The target is vacuolar protein sorting-associated protein 28 homolog (VPS28) from a protostome, possibly just one domain of it.

Target sequence: MCKYKMDCPAALERIKEGRPITIKDDKMNISKSIADFVSLSITVMDKLRMDMHAVDQIYPDLKELYEIMSRLSILPSDFEGRDKVKCWIDKLDGMTASDVLSESESRQLVFDIESSYNAFDRVLHTSS

The site is helical, mixing hydrophobic residues such as Ile42, Met45 and Phe111 with charged ones such as Arg49, Lys84, Glu114 and Asp121.

The binder is an antibody Fv, starting as: VH: EVQLVESGGGLIQPGGSLRLSCVVSGFTVSKYYMSWIRQAPGKGLEWVSVILREGWTFYADSVKGRFTISRDSSQNTLYLQMNSLRAEDTAVYYCARTYTPEPAWGQGTLVTVSS VL: DIQMTQSPSPLSASVGDRVTITCQASQDISNYLNWYQQKPGKAPKLLIHDATSLQAGVPSRFSGSGSGTDFTFTISSLQPEDIATYYCQQNKSASLTFGGGTKVEIK

The two are predicted to dock like this:
């Protein structure tokens, strides 16, 4: 089953993907991911400022934030910000979409997002 | 070089108000989490307040509603406005850069609340 | 707020002794725990961050262990310059809390 699936599409994909990636394109992609991380971090904190504490209001943003960090190769493998966001994703996985974070959970989430953002910014300053 | 210099401490009567200042150099005050931490004479360290990079503020229950943390990026200065002071607020107040592998502390400024 | 219970306090030991200080958090703080040293008239100095990570320039006789709620700070061979008060401090939450401190003295 699986081996017939790979022979045709993979060859065509390689031909289409043969164009070179320039240093400028690389730099632009990294810059975009950095901007997306900052923008989304602020969005989550603003939602919490406006008392938007339901799981379905927050969970998609956390998942996207985690994905952004996963494609940022400048982050160390043990980046604390990634771990903090993952812990929240795992916690919210055990909740329903209409569940609401408690006041103490919301305060902790604000703190964890801010500290992830702070740690991210510190990595950028040491890598530049 | 990183330096934090607190000022504004002194003797005040209960119910009075006082504003502490912390002038920082070697880093930008708004780019770090900044805390006030106090130590009563002969006692342990007690966290008072923190301001986060995006301006969120948090306070110990013992000071909530009476104390206000703020900063002025143009003067690179952290502030603590203390209102309705009580005898139990008597302490050395430290300005500190916190939540970082490279913390930095000032020398402290003494606040004495006594009638 | 997360409460930090630190013991013993105070502690007397001889030069060369192994000194152990414990710290218990009222809830799981993972490894978000720091150990500070404070000498009289001085601001606190960070020795260990993230429960086990030694700060640059801190002698290797200092170590930390633990995670979750139970943490241990150890001086493997007490030196005269280690006379100080030691504090654990959690940074899991915005409400930084310190243990009550352990004053270490030479007997």
């Amino acid at each position: 089953m699986c081996k017939y699936k790979m022979d045709c599409p993979a060859a065509l994909e390689r031909i289409k993907e043969g164009r070179p990636i320039t240093i400028k394109d690389d730099k632009m992609n990294i810059s975009k991911s950095i901007a997306d991380f900052v923008s989304l971090s602020i969005t989550v904190m603003d939602k919490l400022r406006m008392d938007m504490h339901a799981v379905d209001q927050i969970y998609p943003d956390l998942k996207e934030l985690y994905e952004i960090m996963s494609r940022l190769s400048i982050l160390p493998s043990d980046f604390e910000g990634r771990d903090k966001v993952k812990c929240w994703i795992d916690k919210l996985d055990g909740m329903t979409a209409s569940d609401v974070l408690s006041e103490s959970e919301s305060r902790q989430l604000v703190f964890d997002i801010e500290s992830s953002y702070n740690a991210f910014d510190r990595v950028l300053h040491t890598s530049s | 070089e990183v330096q934090l210099v607190e000022s504004g401490g002194g003797l005040i009567q209960p119910g009075g108000s006082l504003r502490l200042s912390c002038v920082v150099s070697g880093f930008t005050v708004s780019k770090y989490y900044m805390s006030w931490i106090r130590q009563a004479p002969g006692k342990g360290l007690e966290w008072v307040s923190v301001i986060l990079r995006e301006g969120w503020t948090f306070y110990a229950d013992s000071v909530k509603g009476r104390f206000t943390i703020s900063r002025d990026s143009s003067q690179n200065t952290l502030y603590l406005q203390m209102n309705s002071l009580r005898a139990e607020d008597t302490a050395v107040y430290y300005c500190a850069r916190t939540y970082t592998p490279e913390p930095a502390w000032g020398q402290g400024t003494l606040v004495t609340v006594s009638s | 707020d997360i409460q930090m219970t630190q013991s013993p306090s105070p502690l007397s030991a001889s030069v060369g002794d192994r000194v152990t200080i414990t710290c218990q958090a009222s809830q799981d703080i993972s490894n978000y725990l720091n150990w500070y040293q404070q000498k009289p008239g001085k601001a606190p100095k960070l020795l260990i961050h993230d429960a086990t990570s030694l700060q640059a320039g801190v002698p290797s006789r200092f170590s930390g262990s633990g995670s979750g709620t139970d943490f241990t700070f150890t001086i493997s061979s007490l030196q005269p310059e280690d006379i100080a008060t030691y504090y654990c401090q959690q940074n899991k939450s915005a409400s930084l809390t310190f243990g009550g401190g352990t004053k270490v003295e030479i007997k």

H: and L: mark its heavy and light chains, each numbered sequentially; unprefixed residues are the target's. Every structure and binding effect here is computed, not measured. Each round mutates the baseline, the best design so far.

Are H:Y32K, H:E54K and L:A94V tolerated without loss of affinity? No, affinity is predicted to fall. In the baseline, H:Glu54 hydrogen-bonds through its backbone to Arg49 and Glu114, L:Ala94 rests on Phe111, and H:Tyr32 makes no steady contact. Lysine might seem a natural partner for Glu114, but Arg49 is also near. The variant has no reliable pose, so the cause stays open.

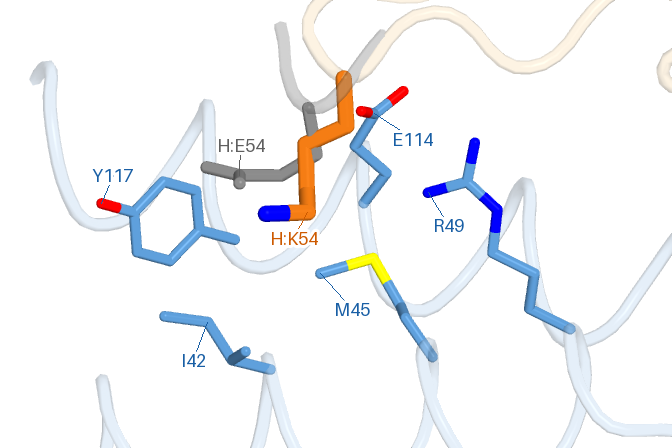
H:E54K near Ile42, Met45, Arg49, Glu114 and Tyr117, with the old side chain gray, the new one orange and target residues blue. Only one of the repeated predictions is pictured each time, with dashes for its possible hydrogen bonds; the text counts only contacts that most of the models share.

What is the predicted effect of H:E54R with L:Y32W? Negative. Another positive charge arrives at H:54, and a larger ring replaces L:Tyr32, which lay against Lys84. Again the complex cannot be placed confidently, and either mutation could be responsible.

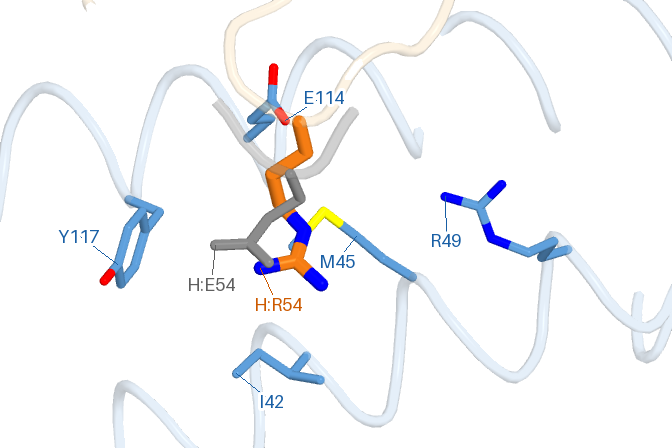
H:E54R near Ile42, Met45, Arg49, Glu114 and Tyr117.

Had the binder carried H:E54W, H:W56Q and L:K92Y, would it hold the target more firmly? No, less firmly, by prediction. H:Trp56 covered Met45, Leu48, Arg49 and Val110, while L:Lys92 bonded to Gln108 through its backbone. Glutamine offers less hydrophobic surface and tryptophan may crowd H:54, but no dependable pose confirms either idea.

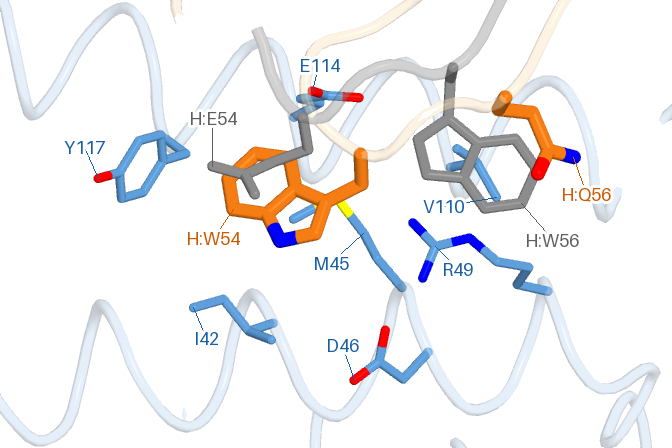
H:E54W and H:W56Q amid Ile42, Met45, Arg49, Val110, Glu114 and Tyr117.

Would H:Y33W, H:E54F and L:N91D hurt how this binder sticks? No, they are predicted to help greatly, and all three join the baseline. H:Phe54 keeps the backbone bonds, removes a negative charge beside Glu114, and reaches Ile42, Met45 and Tyr117, a hydrophobic patch that plausibly suits its ring. H:Trp33 retains Phe111 and a hydrogen bond to Glu114, exchanging bonds to the target's backbone for packing on Ser115. L:91 only grazes Phe111 either way.

Nearby, H:Arg53 gains contacts with Glu114 and Tyr117, H:Thr57 gains a backbone bond to Arg107, and H:Tyr99 leaves Phe111. No single mutation can claim the benefit.

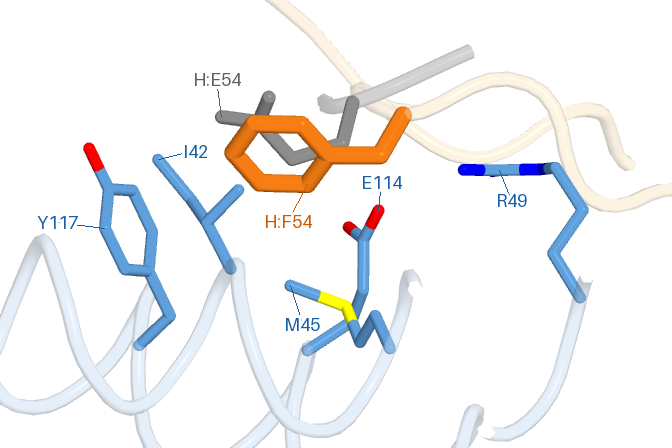
H:E54F among Ile42, Met45, Arg49, Glu114 and Tyr117.

Is binding gained or reduced with H:Y99I and L:S93T? Gained, in the prediction, so both carry forward. H:Tyr99 only brushed Asn118 and Arg122, and isoleucine makes no steady contact. L:93 still skims Gln108 and Phe111. H:Leu52 regains packing on Phe111, but otherwise the contacts explain little.

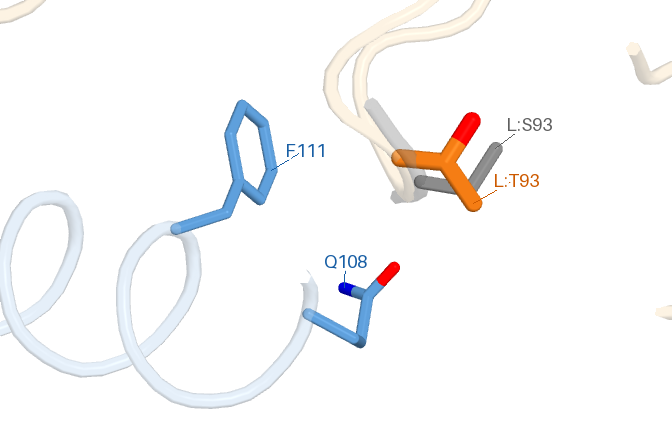
L:S93T beside Gln108 and Phe111.

Is the H:R53N, L:A94F variant an improvement or a regression? A large predicted regression, with no reliable pose. H:Arg53 lay on Tyr117, hydrogen-bonded to Asn118 and formed a salt bridge with Asp121. Short, neutral asparagine cannot supply that bridge, and phenylalanine may be too bulky where L:Ala94 met Phe111.

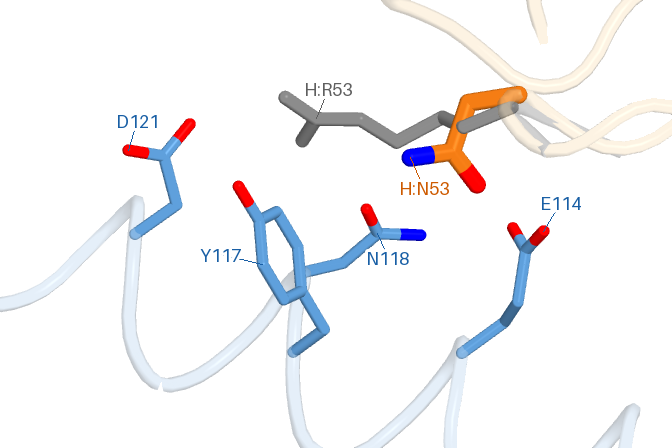
H:R53N, overlaid on the earlier design's pose, near Glu114, Tyr117, Asn118 and Asp121.

Can H:F54V and H:F58L be made without losing affinity? No, the predicted loss is large, and the pose becomes uncertain. Two rings disappear, one from the Ile42 patch and one from against Arg107. The smaller replacements probably cover these surfaces less well.

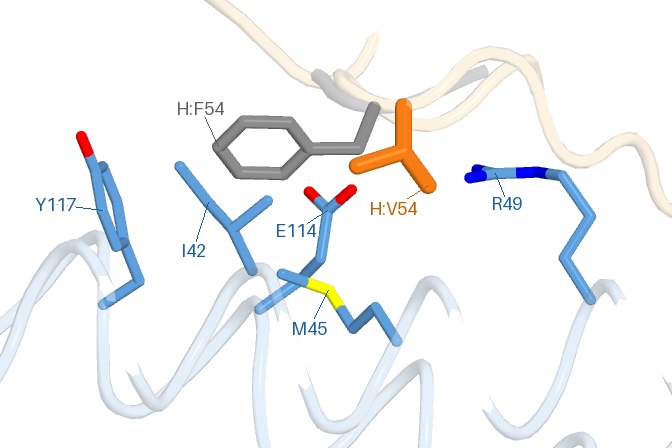
H:F54V, overlaid on the earlier design's pose, near Ile42, Met45, Arg49, Glu114 and Tyr117.

How do H:W33E, H:F54M and L:L96R affect binding? Very negatively, by computation. H:Glu33 gives up tryptophan's hold on Phe111, Glu114 and Ser115 and merely brushes Asn118, perhaps repelled by Glu114. H:Met54 keeps Met45, Tyr117 and the backbone bonds but stops packing on Ile42 and Glu114. L:Arg96 still meets Phe111, though it brings charge to a hydrophobic contact.

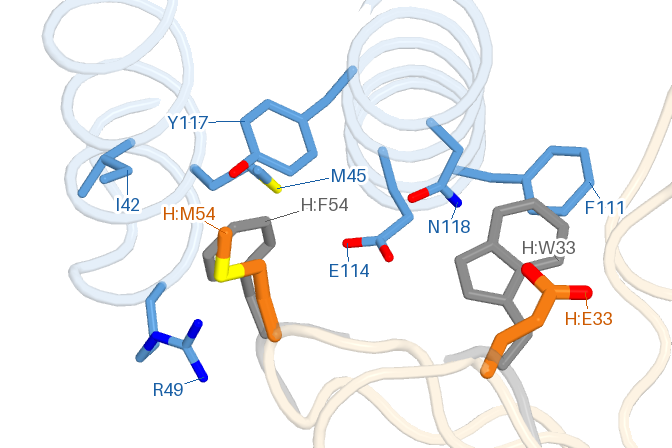
H:F54M and H:W33E with Ile42, Met45, Arg49, Phe111, Glu114, Tyr117 and Asn118.

With H:W56D, L:Y32E and L:D91M, would the binder grip more firmly? Yes, more firmly in the model, and all three enter the baseline. H:Asp56 trades packing on Leu48 and Arg49 for a salt bridge with Arg49, while keeping Val110. L:Glu32 likewise turns packing on Lys84 into a salt bridge. L:Met91 remains marginal at Phe111. The two charge pairs may outweigh the lost packing and the closeness of H:Asp56 to Glu114.

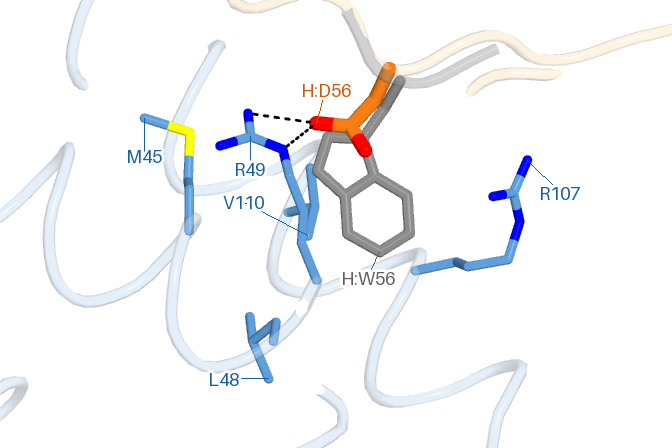
H:W56D near Met45, Leu48, Arg49, Arg107 and Val110.

Would H:W33Y, H:D56Q and H:I99G hurt binding? Yes, they are predicted to hurt badly. H:Tyr33 bonds to the target's backbone and packs on Glu114 and Asn118, but misses Phe111. Neutral H:Gln56 keeps Val110 without the Arg49 salt bridge, and H:Thr57 loses Arg107. H:Gly99 hardly reaches the target. The missing bridge and aromatic contact are plausible causes.

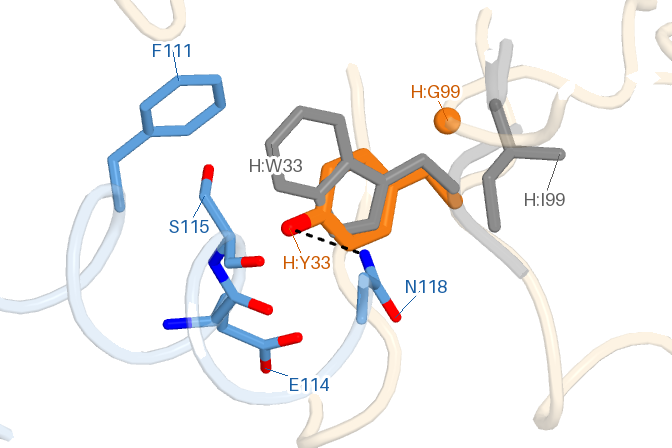
H:W33Y and H:I99G with Phe111, Glu114, Ser115 and Asn118.

Do H:W33H, H:D56Y and L:A94Y raise or reduce binding? They reduce it sharply, the model suggests. New contacts abound: H:Tyr56 hydrogen-bonds to Met45 and Arg49, L:Tyr94 adds Arg107 and Gln108, and H:Ile99 reaches Phe111. Yet the Arg49 salt bridge goes, H:His33 bonds to Asn118 instead of Glu114, and both it and L:Leu96 lose Phe111. The additions apparently cannot compensate.

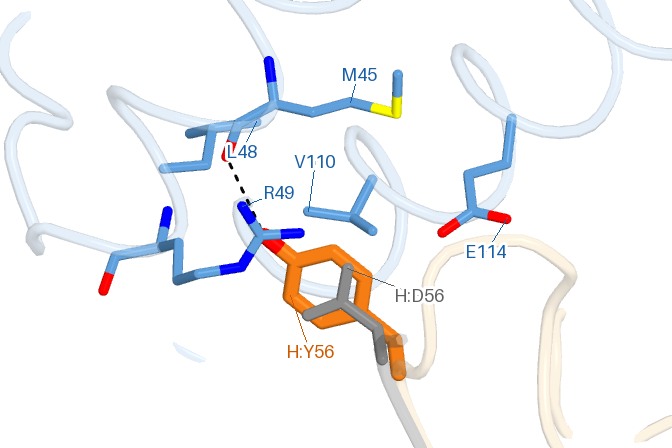
H:D56Y beside Met45, Leu48, Arg49, Val110 and Glu114.

Does H:L52Y with H:R53Y improve on the baseline or regress? It is predicted to regress severely, leaving no trustworthy pose. Tyrosine may not fit where H:Leu52 nestled against Phe111 and Glu114, and at H:53 it has no charge to pair with Asp121.

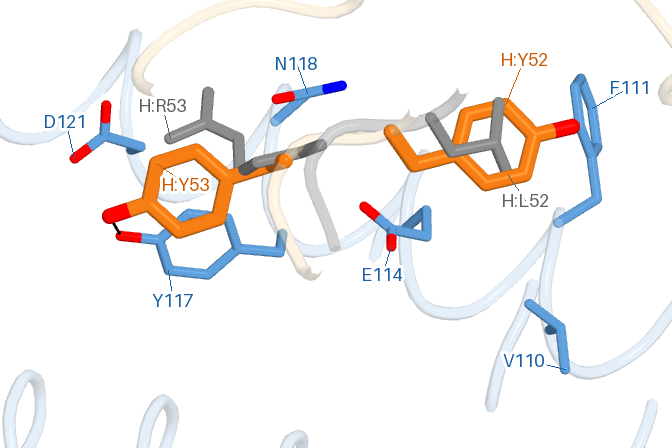
H:R53Y and H:L52Y near Val110, Phe111, Glu114, Tyr117, Asn118 and Asp121.

Are H:R53H, H:P101A and L:K92Y tolerated? No, predicted affinity drops steeply. H:His53 keeps Tyr117 and Asn118 and adds contact with Glu114, but lacks the Asp121 salt bridge. H:Ala101 scarcely reaches Arg122, where proline packed. L:Tyr92 preserves the backbone bond to Gln108, so suspicion falls on the heavy-chain losses.

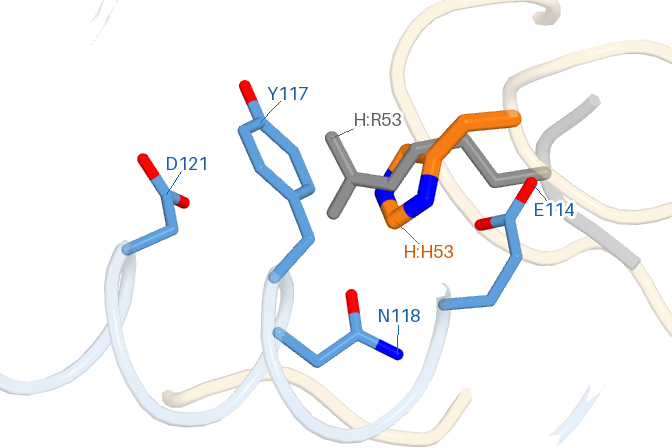
H:R53H with Glu114, Tyr117, Asn118 and Asp121.

What effect do H:R53G, H:P101T and L:L96F have on binding? A strongly negative one, as modelled. Glycine retains only the backbone bond to Glu114, surrendering Tyr117, Asn118 and Asp121. H:Thr101 loosens the Arg122 contact, while L:Phe96 still rests on Phe111. Every replacement of H:Arg53 has accompanied a large decline, though none came alone.

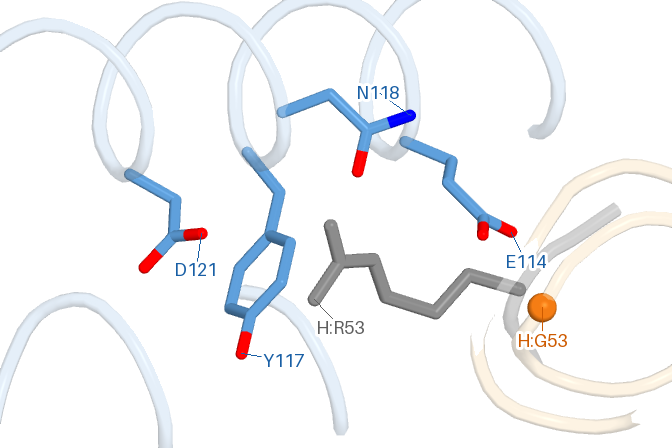
H:R53G with Glu114, Tyr117, Asn118 and Asp121.

Had the binder received H:L52F, H:D56W and L:A94S, would it hold on more firmly? No, much less firmly, by prediction. H:Phe52 and L:Ser94 keep their predecessors' partners. H:Trp56 recovers its packing on Leu48 and Arg49, and H:Phe58 gains Val110, but the salt bridge and the bond from H:Thr57 to Arg107 vanish. This again suggests that Arg49 prefers an acid to a ring.

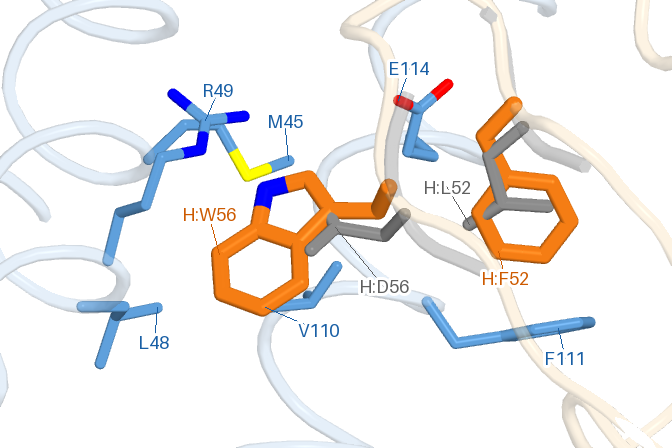
H:D56W and H:L52F with Met45, Leu48, Arg49, Val110, Phe111 and Glu114.

Would H:F54L and H:P101A weaken binding? Yes, a large loss is expected. Leucine keeps most of phenylalanine's contacts but, like methionine, misses Ile42. Alanine again slackens the Arg122 contact, and H:Leu52 loses Phe111, although H:Trp33 gains Asn118. Hydrophobicity alone may be insufficient at H:54, but the loss of proline could also account for the result.

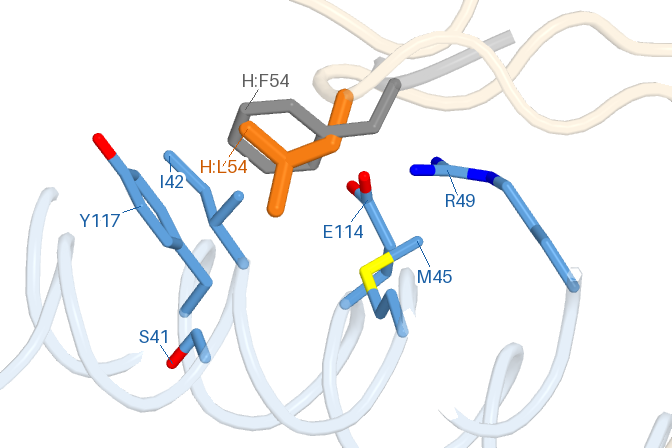
H:F54L among Ser41, Ile42, Met45, Arg49, Glu114 and Tyr117.

The best design overall comes from round nine, with a confidently modelled interface and predicted binding far better than at the start. It carries H:Y33W, H:E54F, H:W56D, H:Y99I, L:Y32E, L:N91M and L:S93T.

Final sequence: VH: EVQLVESGGGLIQPGGSLRLSCVVSGFTVSKYWMSWIRQAPGKGLEWVSVILRFGDTFYADSVKGRFTISRDSSQNTLYLQMNSLRAEDTAVYYCARTITPEPAWGQGTLVTVSS VL: DIQMTQSPSPLSASVGDRVTITCQASQDISNELNWYQQKPGKAPKLLIHDATSLQAGVPSRFSGSGSGTDFTFTISSLQPEDIATYYCQQMKTASLTFGGGTKVEIK

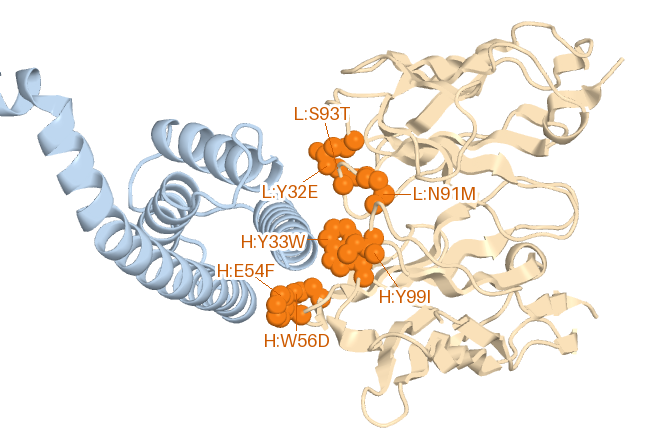
The whole final complex, with the target pale blue, the binder pale orange and side chains that differ from the start as orange spheres.

So what does this target want? Since mutations always came in groups, each preference is an inference. The predictions favor a hydrophobic center: phenylalanine at H:54 spanning Ile42, Met45 and Tyr117, tryptophan at H:33 against Phe111 and Glu114, and compact H:Leu52, L:Ala94 and L:Leu96 around Phe111. At the edges they favor complementary charges, with H:Arg53 facing Asp121, H:Asp56 facing Arg49 and L:Glu32 facing Lys84, supported by H:Phe58 on Arg107 and H:Pro101 on Arg122. They disfavor charged, smaller or bulkier residues at H:54, smaller side chains at H:33, rings at H:52 or L:94, and giving up a salt bridge for extra packing.